User: A tryptophan stands out among the helical leucines at this site on a two-component response regulator from Enterobacterales. I have a nanobody design against it, with both chains numbered sequentially.

Target: MQPELIDVLIVEDENELAQLHAELIDKHPRLRLAGIASTLADARQKLNQLRPQLLLLDNYLPDGKGITLISDPLVMNTNCSVIFITAASDMDTCSLAIRNGAFDYILKPISWKRLSQSLERFVLVCRTAAGMENCRSAKRRFTLPVTGEELPSGEWQ

Starting nanobody: QVQLQESGGGLVQAGGSLRLSCTVSGRTLKHYALGWFRQAAGKGREFVAAMRWSSGNTYHTDSVKGRFTISKDSAKNTMYLQMNSLKPEDTAVYYCAHIVGYGNPGDEDNVLNWGQGTQVTVSS

This is the structural model for those sequences.
Amino acid sequence: MQPELIDVLIVEDENELAQLHAELIDKHPRLRLAGIASTLADARQKLNQLRPQLLLLDNYLPDGKGITLISDPLVMNTNCSVIFITAASDMDTCSLAIRNGAFDYILKPISWKRLSQSLERFVLVCRTAAGMENCRSAKRRFTLPVTGEELPSGEWQ
Amino acid sequence: QVQLQESGGGLVQAGGSLRLSCTVSGRTLKHYALGWFRQAAGKGREFVAAMRWSSGNTYHTDSVKGRFTISKDSAKNTMYLQMNSLKPEDTAVYYCAHIVGYGNPGDEDNVLNWGQGTQVTVSS
């Protein structure tokens, strides 16, 4: 079976930063840009229209906090995984993201190395999760994070 | 894919000058910097200077400030590094870099593409 591209929605209100993410996504052989949203409301609309498998999500948006999307049915009830890319460094926000199954949590200022490492790990998980319809494998119904295996790769603070 | 071709390296006496060139071909990012890093024998690669392409804003590491000048010729898609008052400690392989504009252009973690490098040797 030929591997399908992974559709990515970017949620970021800084246009230049969003365009940088978009160009880097489109250069990747396994990823495809599905869209860019600059507000929380626009993100919800595009989640419904585009049904992406990966969300690159900033927490601070003009009309609310992006963290509210991780528990939104448009994310929770679909095959959509979330990578946070945000300045939000507080423990409560990070803990909430982890408990709700965020794939990764990247603190700004971002680097290409950190972003590319996260994206490559996600692509690998999608291959091992038995096909293109189930890229989101993190929360098995009876599995909780075990010691050291499910922790962020050293970015949590 | 972006390709970066350096030229202008060579051997020069201390106190002398060289001008490095980097010609860019291929599809660059819309928002990027071009810069110079250098690597002396047995050492890590370190930032020298960079320029945000659209604005022309420049950045230099402290040890070369006032001695090195970065510039561009947009018509030729070429960036230059004018190196004056060269010292033996400037001896290194100089690399041109296509840098993602995520903030600090001196951060090697933001380099998307490297050139092949050009040797600069400053004799005492």
């Amino acid at each position: 079976m030929q591997p399908e591209l992974i559709d990515v929605l970017i949620v970021e209100d800084e246009n230049e930063l969003a365009q940088l993410h978009a160009e880097l996504i489109d250069k990747h052989p396994r990823l495809r840009l599905a869209g860019i949203a600059s507000t929380l409301a626009d993100a919800r609309q595009k989640l419904n229209q585009l049904r992406p498998q990966l969300l690159l999500l900033d927490n601070y948006l003009p009309d609310g906090k992006g963290i509210t999307l991780i528990s939104d049915p448009l994310v929770m009830n679909t095959n959509c995984s979330v990578i946070f890319i945000t300045a939000a460094s507080d423990m409560d926000t990070c803990s909430l993201a982890i408990r709700n199954g965020a794939f990764d949590y990247i603190l700004k200022p971002i680097s290409w190395k950190r972003l590319s490492q996260s994206l490559e790990r996600f692509v690998l998980v999608c291959r091992t999760a038995a096909g293109m319809e189930n890229c989101r494998s993190a929360k098995r119904r009876f599995t909780l994070p075990v010691t050291g295996e499910e922790l962020p790769s050293g970015e949590w603070q | 894919q972006v390709q970066l071709q350096e030229s202008g390296g060579g051997l020069v006496q201390a106190g002398g000058s060289l001008r490095l060139s980097c010609t860019v071909s291929g599809r660059t990012l819309k928002h990027y910097a071009l810069g110079w890093f250098r690597q002396a024998a047995g050492k890590g690669r370190e930032f020298v200077a960079a320029m945000r392409w659209s604005s022309g804003n420049t950045y230099h590491t402290d040890s070369v400030k006032g001695r090195f000048t970065i510039s561009k010729d947009s018509a030729k898609n070429t960036m230059y590094l004018q190196m004056n008052s060269l010292k033996p400690e400037d001896t290194a392989v100089y690399y041109c870099a296509h840098i993602v504009g995520y903030g600090n252009p001196g951060d090697e973690d933001n380099v998307l593409n490297w050139g092949q490098g050009t040797q600069v040797t400053v004799s005492s």

How do they meet?

Reply: The structures and binding effects here all come from scoring modelled interfaces, not from measurement. The tryptophan is the target's W112. The nanobody's CDR3 lies against it and the target's L17, L20, H21 and L24, while CDR1 reaches the target's E23 and K27. Each round mutates the nanobody and is compared with the parent, the best design so far.

User: What happens with L29Y, D107Q and D109R together?

Reply: L29 in CDR1 rests against the target's E23 and K27. In CDR3, D107 has no consistent contact, while D109 pairs its backbone with the target's W112 and K113 and leans on K113. Predicted affinity decreases sharply, and no reliable pose emerges. Tyrosine may be too bulky, or arginine may repel K113, but the three effects cannot be separated.

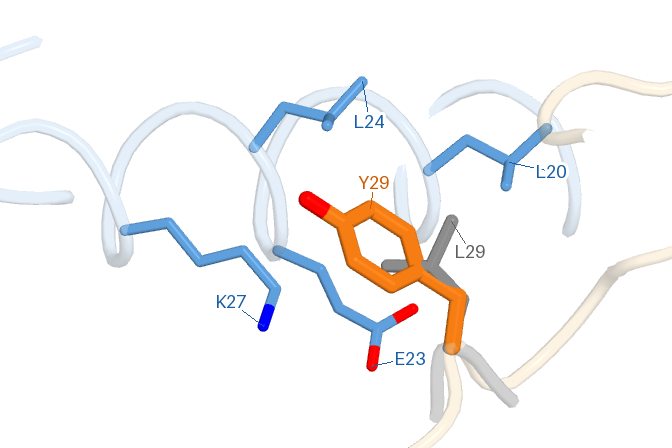
L29Y overlaid on the parent's pose near target L20, E23, L24 and K27, with the old side chain gray, the new one orange and target residues blue. In every panel, a dashed line is a polar contact in that particular model; some don't hold up in repeat predictions, and the text doesn't count them.

User: And V100T, Y102D and D109S, all in CDR3?

Reply: Besides D109's backbone pairing, V100 touches the target's L20, L24 and W112. Y102 nestles among the target's L17, L20, H21, I110, S111 and W112, hydrogen bonding to H21. The set is predicted to be severely damaging, with no settled binding mode. Polar groups probably suit this greasy patch poorly, though no single mutation can be blamed.

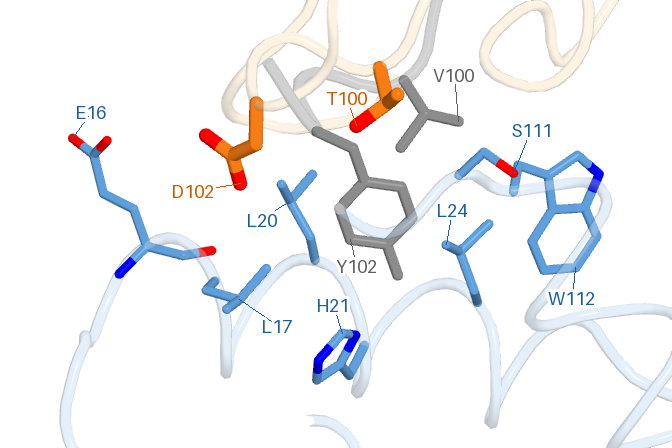
Y102D and V100T on the parent's pose, near target L17, L20, H21, L24 and W112.

User: What does H31N do in CDR1?

Reply: H31 only grazes the target's E16, L20 and E23. The variant is inferior by the score. It docks differently, with N31 just brushing the target's D26. A small polar amide may offer too little to hold the loop near L20.

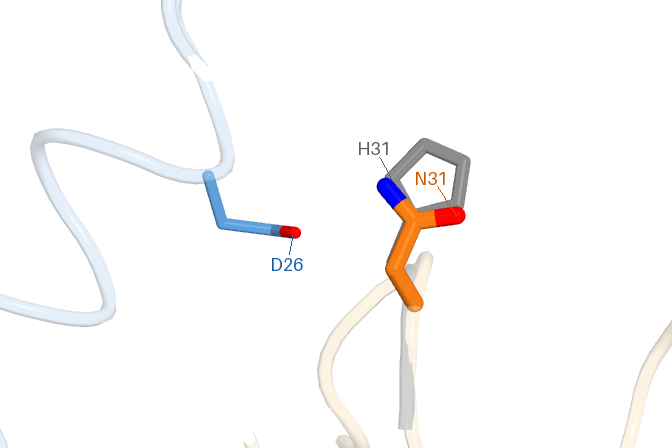
H31N near target D26, with the parent overlaid on the new pose.

User: How about L29E?

Reply: The leucine lies along the target's E23 and K27. Glutamate is predicted to be strongly deleterious, and the complex cannot be placed with confidence. It could in principle pair with K27, but it also approaches the acidic E23 and gives up nonpolar contact, which likely matters more.

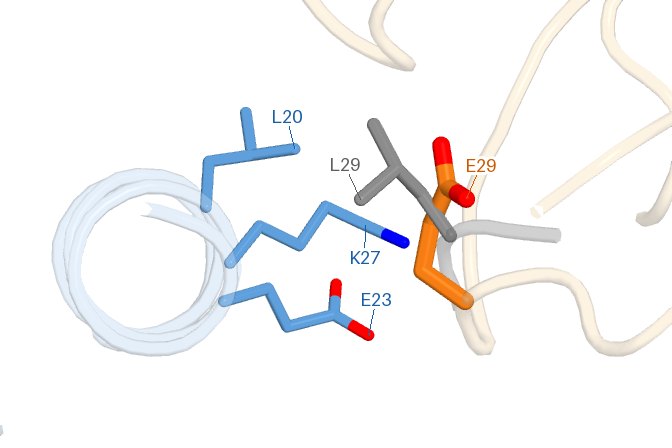
L29E on the parent's pose, beside target L20, E23 and K27.

User: What about D109W alone?

Reply: D109 makes the backbone hydrogen bonds to the target's W112 and K113, and sits against that lysine. Predicted affinity decreases steeply, with no dependable pose. Tryptophan has the same backbone atoms, so the side chain seems to matter, perhaps through aspartate's small size or its charge near K113.

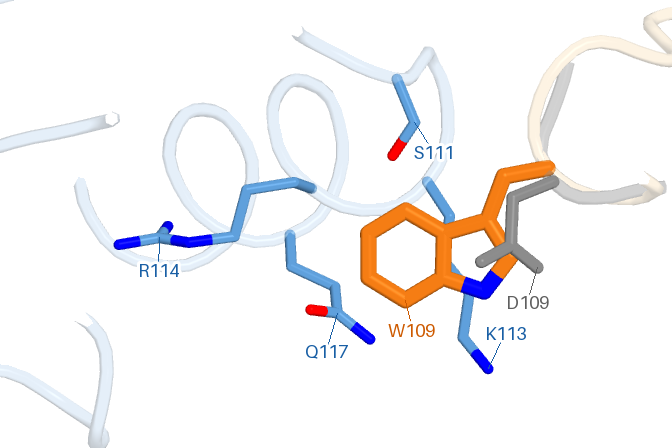
D109W on the parent's pose, near target S111, K113, R114 and Q117.

User: And L112K on the nanobody?

Reply: This CDR3 leucine rests on the target's W112. The mutation is predicted to be highly damaging, leaving the docking uncertain. Lysine can lie against aromatic rings, but here a branched nonpolar side chain probably covers the indole better than a flexible, charged one.

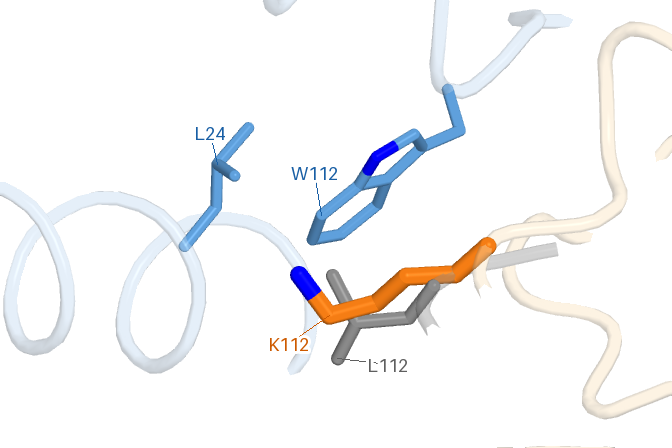
The nanobody's L112K beside target L24 and W112.

User: Suppose CDR1 takes R27S, T28I and K30F.

Reply: The nanobody's R27 skims the target's K27, T28 has no lasting contact, and K30 hydrogen bonds through its backbone to the target's E23. The combination is far inferior by the score and yields no trustworthy pose. Losing two positive charges near E23, or reshaping the loop, could be responsible.

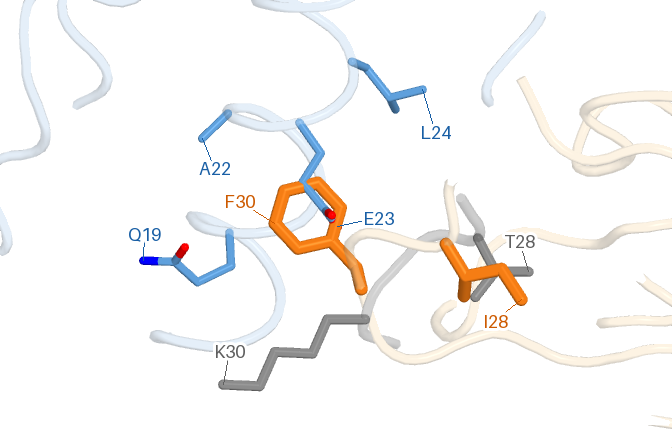
K30F and T28I on the parent's pose, near target Q19, A22, E23 and L24.

User: How does D109Y fare?

Reply: It replaces the aspartate whose backbone pairs with the target's W112 and K113. Predicted affinity again decreases greatly, and no clear pose forms. Like tryptophan, tyrosine adds a ring and removes the negative charge, and either change might unsettle the pairing.

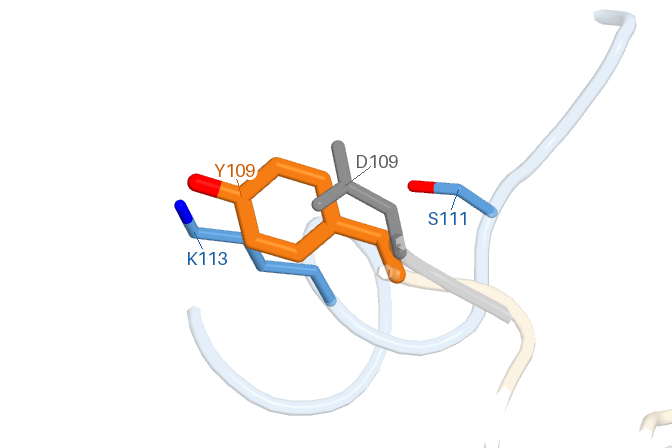
D109Y on the parent's pose, beside target S111 and K113.

User: What about L29N?

Reply: Asparagine is close in size to the leucine that contacts the target's E23 and K27. It is predicted to be very deleterious, with no firm placement. Since a neutral amide fares poorly as well as glutamate, the common cause is probably the loss of hydrophobic contact.

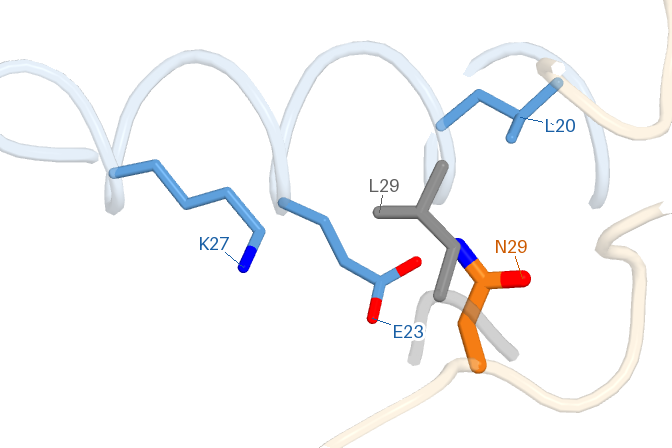
L29N on the parent's pose, beside target L20, E23 and K27.

User: And next door, T28N?

Reply: T28 makes no regular contact with the target. The variant is far inferior by the score and lacks a convincing pose. The contacts do not explain this, though an effect on CDR1's shape is possible.

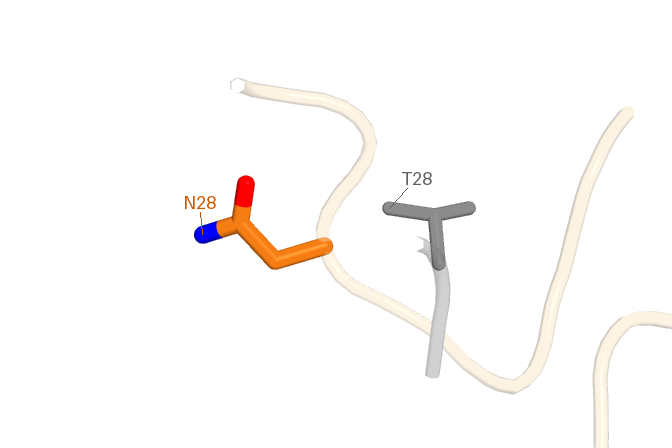
T28N on the parent's pose, with no target residue close enough to show.

User: What comes of K30R, D107W and L112H?

Reply: K30's backbone bonds to the target's E23, D107 has no stable partner, and the nanobody's L112 touches the target's W112. Together the mutations are predicted to be heavily damaging, and the pose is unresolved. A more polar residue against the tryptophan would echo L112K, but the other two may contribute.

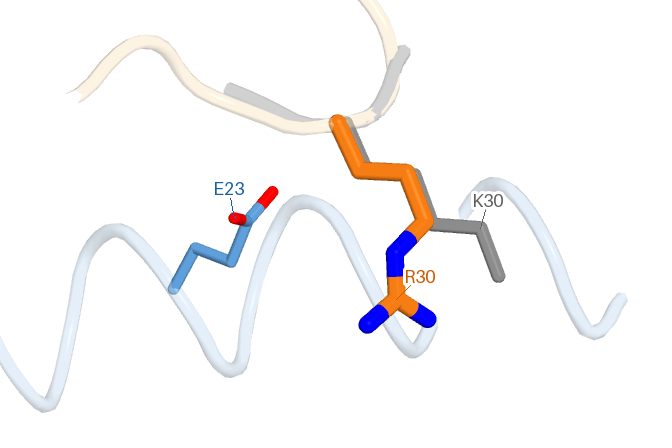
K30R on the parent's pose, beside target E23.

User: And K30N, D109Y and L112M?

Reply: These residues contact the target at E23, at W112 and K113, and at W112, respectively. Predicted affinity decreases by a wide margin, with no credible docking. D109Y does that by itself, so this round says little about asparagine or methionine.

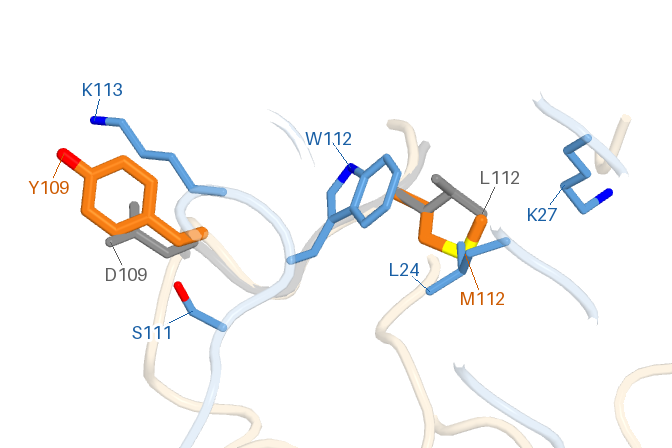
D109Y and L112M on the parent's pose, near target L24, K27, S111, W112 and K113.

User: What does Y102D do on its own?

Reply: The tyrosine bridges the target's L17, L20 and H21 and its I110 to W112 stretch, with a hydrogen bond to H21. Aspartate is predicted to be strongly deleterious, and no pose holds up. It is likely too short to fill that space, and its charge would be costly to bury.

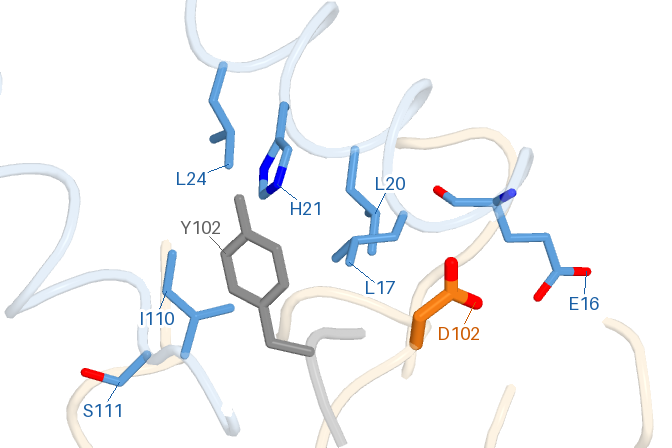
Y102D on the parent's pose, near target L17, L20, H21, I110 and S111.

User: How about H31L?

Reply: The histidine makes only glancing contact with the target's E16, L20 and E23. Leucine is predicted to be beneficial, and this variant becomes the parent. L31 settles against the target's L20, plausibly extending the hydrophobic interface in a way that asparagine could not.

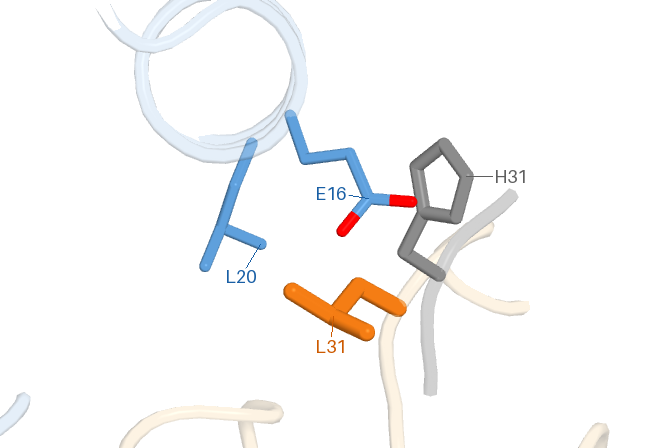
H31L beside target E16 and L20.

User: With L31 in place, what does G101E do?

Reply: G101, between V100 and Y102 in CDR3, lightly touches the target's L20. Predicted affinity decreases substantially, so the parent stays. E101 still only brushes L20, but the pose shifts. The nanobody's A50 now meets the target's W156, while its N57 touches the target's Q157 and its T58 pairs backbones with that residue. Replacing a flexible glycine may disturb this version of the loop, and the new contacts with the target's tail apparently do not compensate.

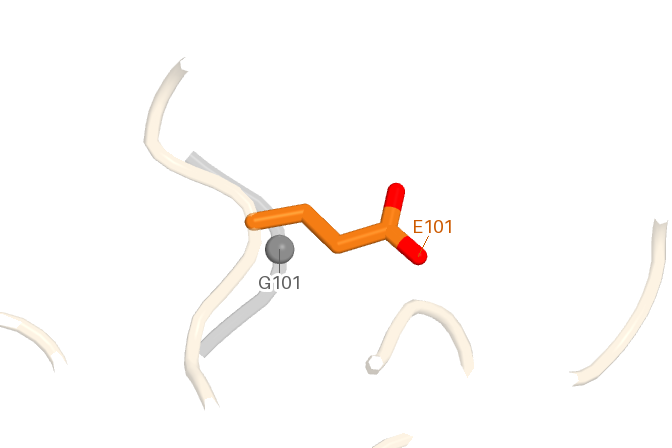
G101E with the parent overlaid on the new pose and no target residue close enough to show.

User: And Y102Q?

Reply: This removes the ring lodged between the target's L17, L20, H21 and W112, along with its hydrogen bond to H21. The result is far inferior by the score, with no well-defined pose. Glutamine is neutral and can hydrogen bond, so together with Y102D it suggests that the broad aromatic surface is what counts.

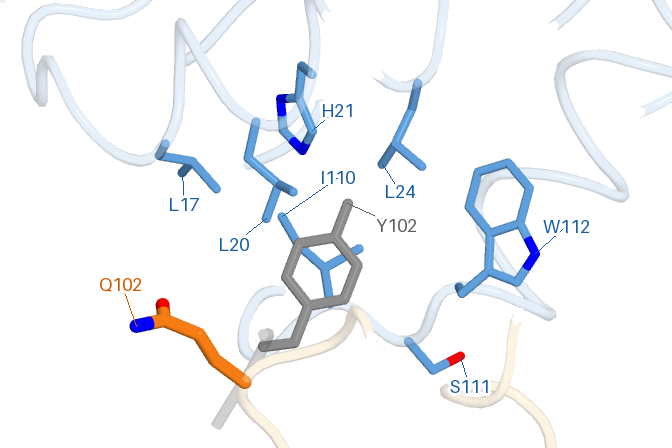
Y102Q on the parent's pose, among target L17, L20, H21, L24, I110, S111 and W112.

User: What if G101E comes with P105L and E108P?

Reply: G101 grazes the target's L20, and neither P105 nor E108, also in CDR3, keeps a contact with the target. The trio is predicted to be advantageous and becomes the parent, retaining L31. E101 still hardly touches L20, and L105 and P108 make no steady contacts. Elsewhere, the nanobody's L112 gains contact with the target's L24, and its R27 comes near the like-charged K27 of the target.

Because G101E alone is damaging in the predictions, one or both companions must change the picture. Moving a proline may reshape CDR3 enough to accommodate the glutamate, but the contacts do not establish that.

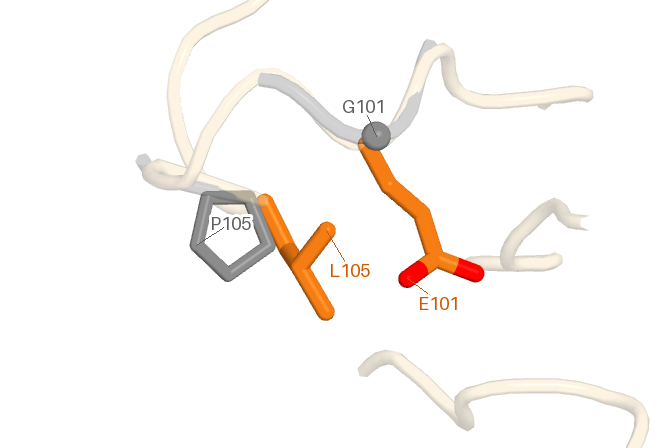
G101E and P105L, with no target residue close enough to show.

User: What about L29E, K30Y and D109Y on this parent?

Reply: L29 now lies against the target's L20, E23, L24 and K27. K30 keeps its backbone bond to E23, and D109 its pairing with W112 and K113. The set is predicted to be severely deleterious, with no reliable pose, and is dropped. L29E and D109Y each scored poorly in the starting design, so K30Y's role is unclear.

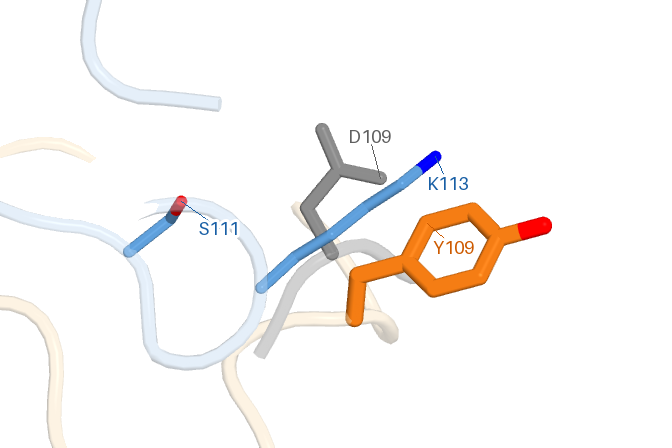
D109Y beside target S111 and K113.

User: Which design is best overall?

Reply: The one carrying H31L, G101E, P105L and E108P. It is far superior to the start by the score, and its interface is modelled with confidence.

Final nanobody: QVQLQESGGGLVQAGGSLRLSCTVSGRTLKLYALGWFRQAAGKGREFVAAMRWSSGNTYHTDSVKGRFTISKDSAKNTMYLQMNSLKPEDTAVYYCAHIVEYGNLGDPDNVLNWGQGTQVTVSS

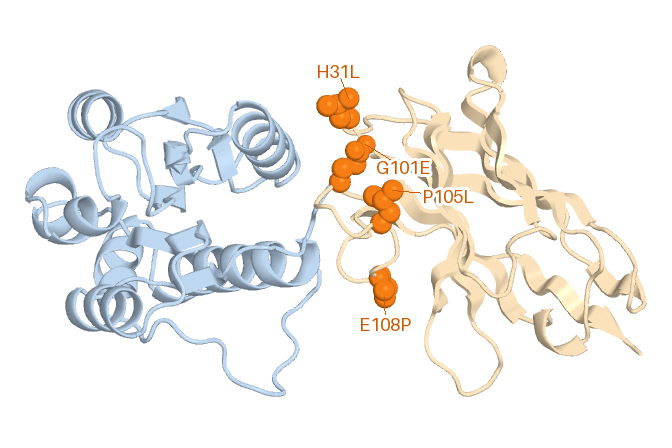
The whole final complex, with the target pale blue, the nanobody pale orange and side chains that differ from the start as orange spheres.

User: So what does this target want from a binder?

Reply: The predictions favor nonpolar coverage of the target's L20, L24 and W112. On the nanobody, that means leucines at 29 and 112, valine at 100, and the aromatic Y102 reaching the target's H21. Leucine at 31 is the only mutation predicted to help by itself.

Hydrogen bonds surround that core. The nanobody's D109 pairs with the backbone of the target's W112 and K113, and its N110 bonds to the W112 backbone. In CDR1, K30's backbone bonds to the target's E23, and R27 now bonds to the target's D26 and K27.

The predictions disfavor polar or charged replacements at nanobody positions 29, 102 and 112, asparagine at 28 or 31, and large aromatics in place of the small, acidic D109. They favor glutamate at 101 only in the company of L105 and P108, so those three are best kept together.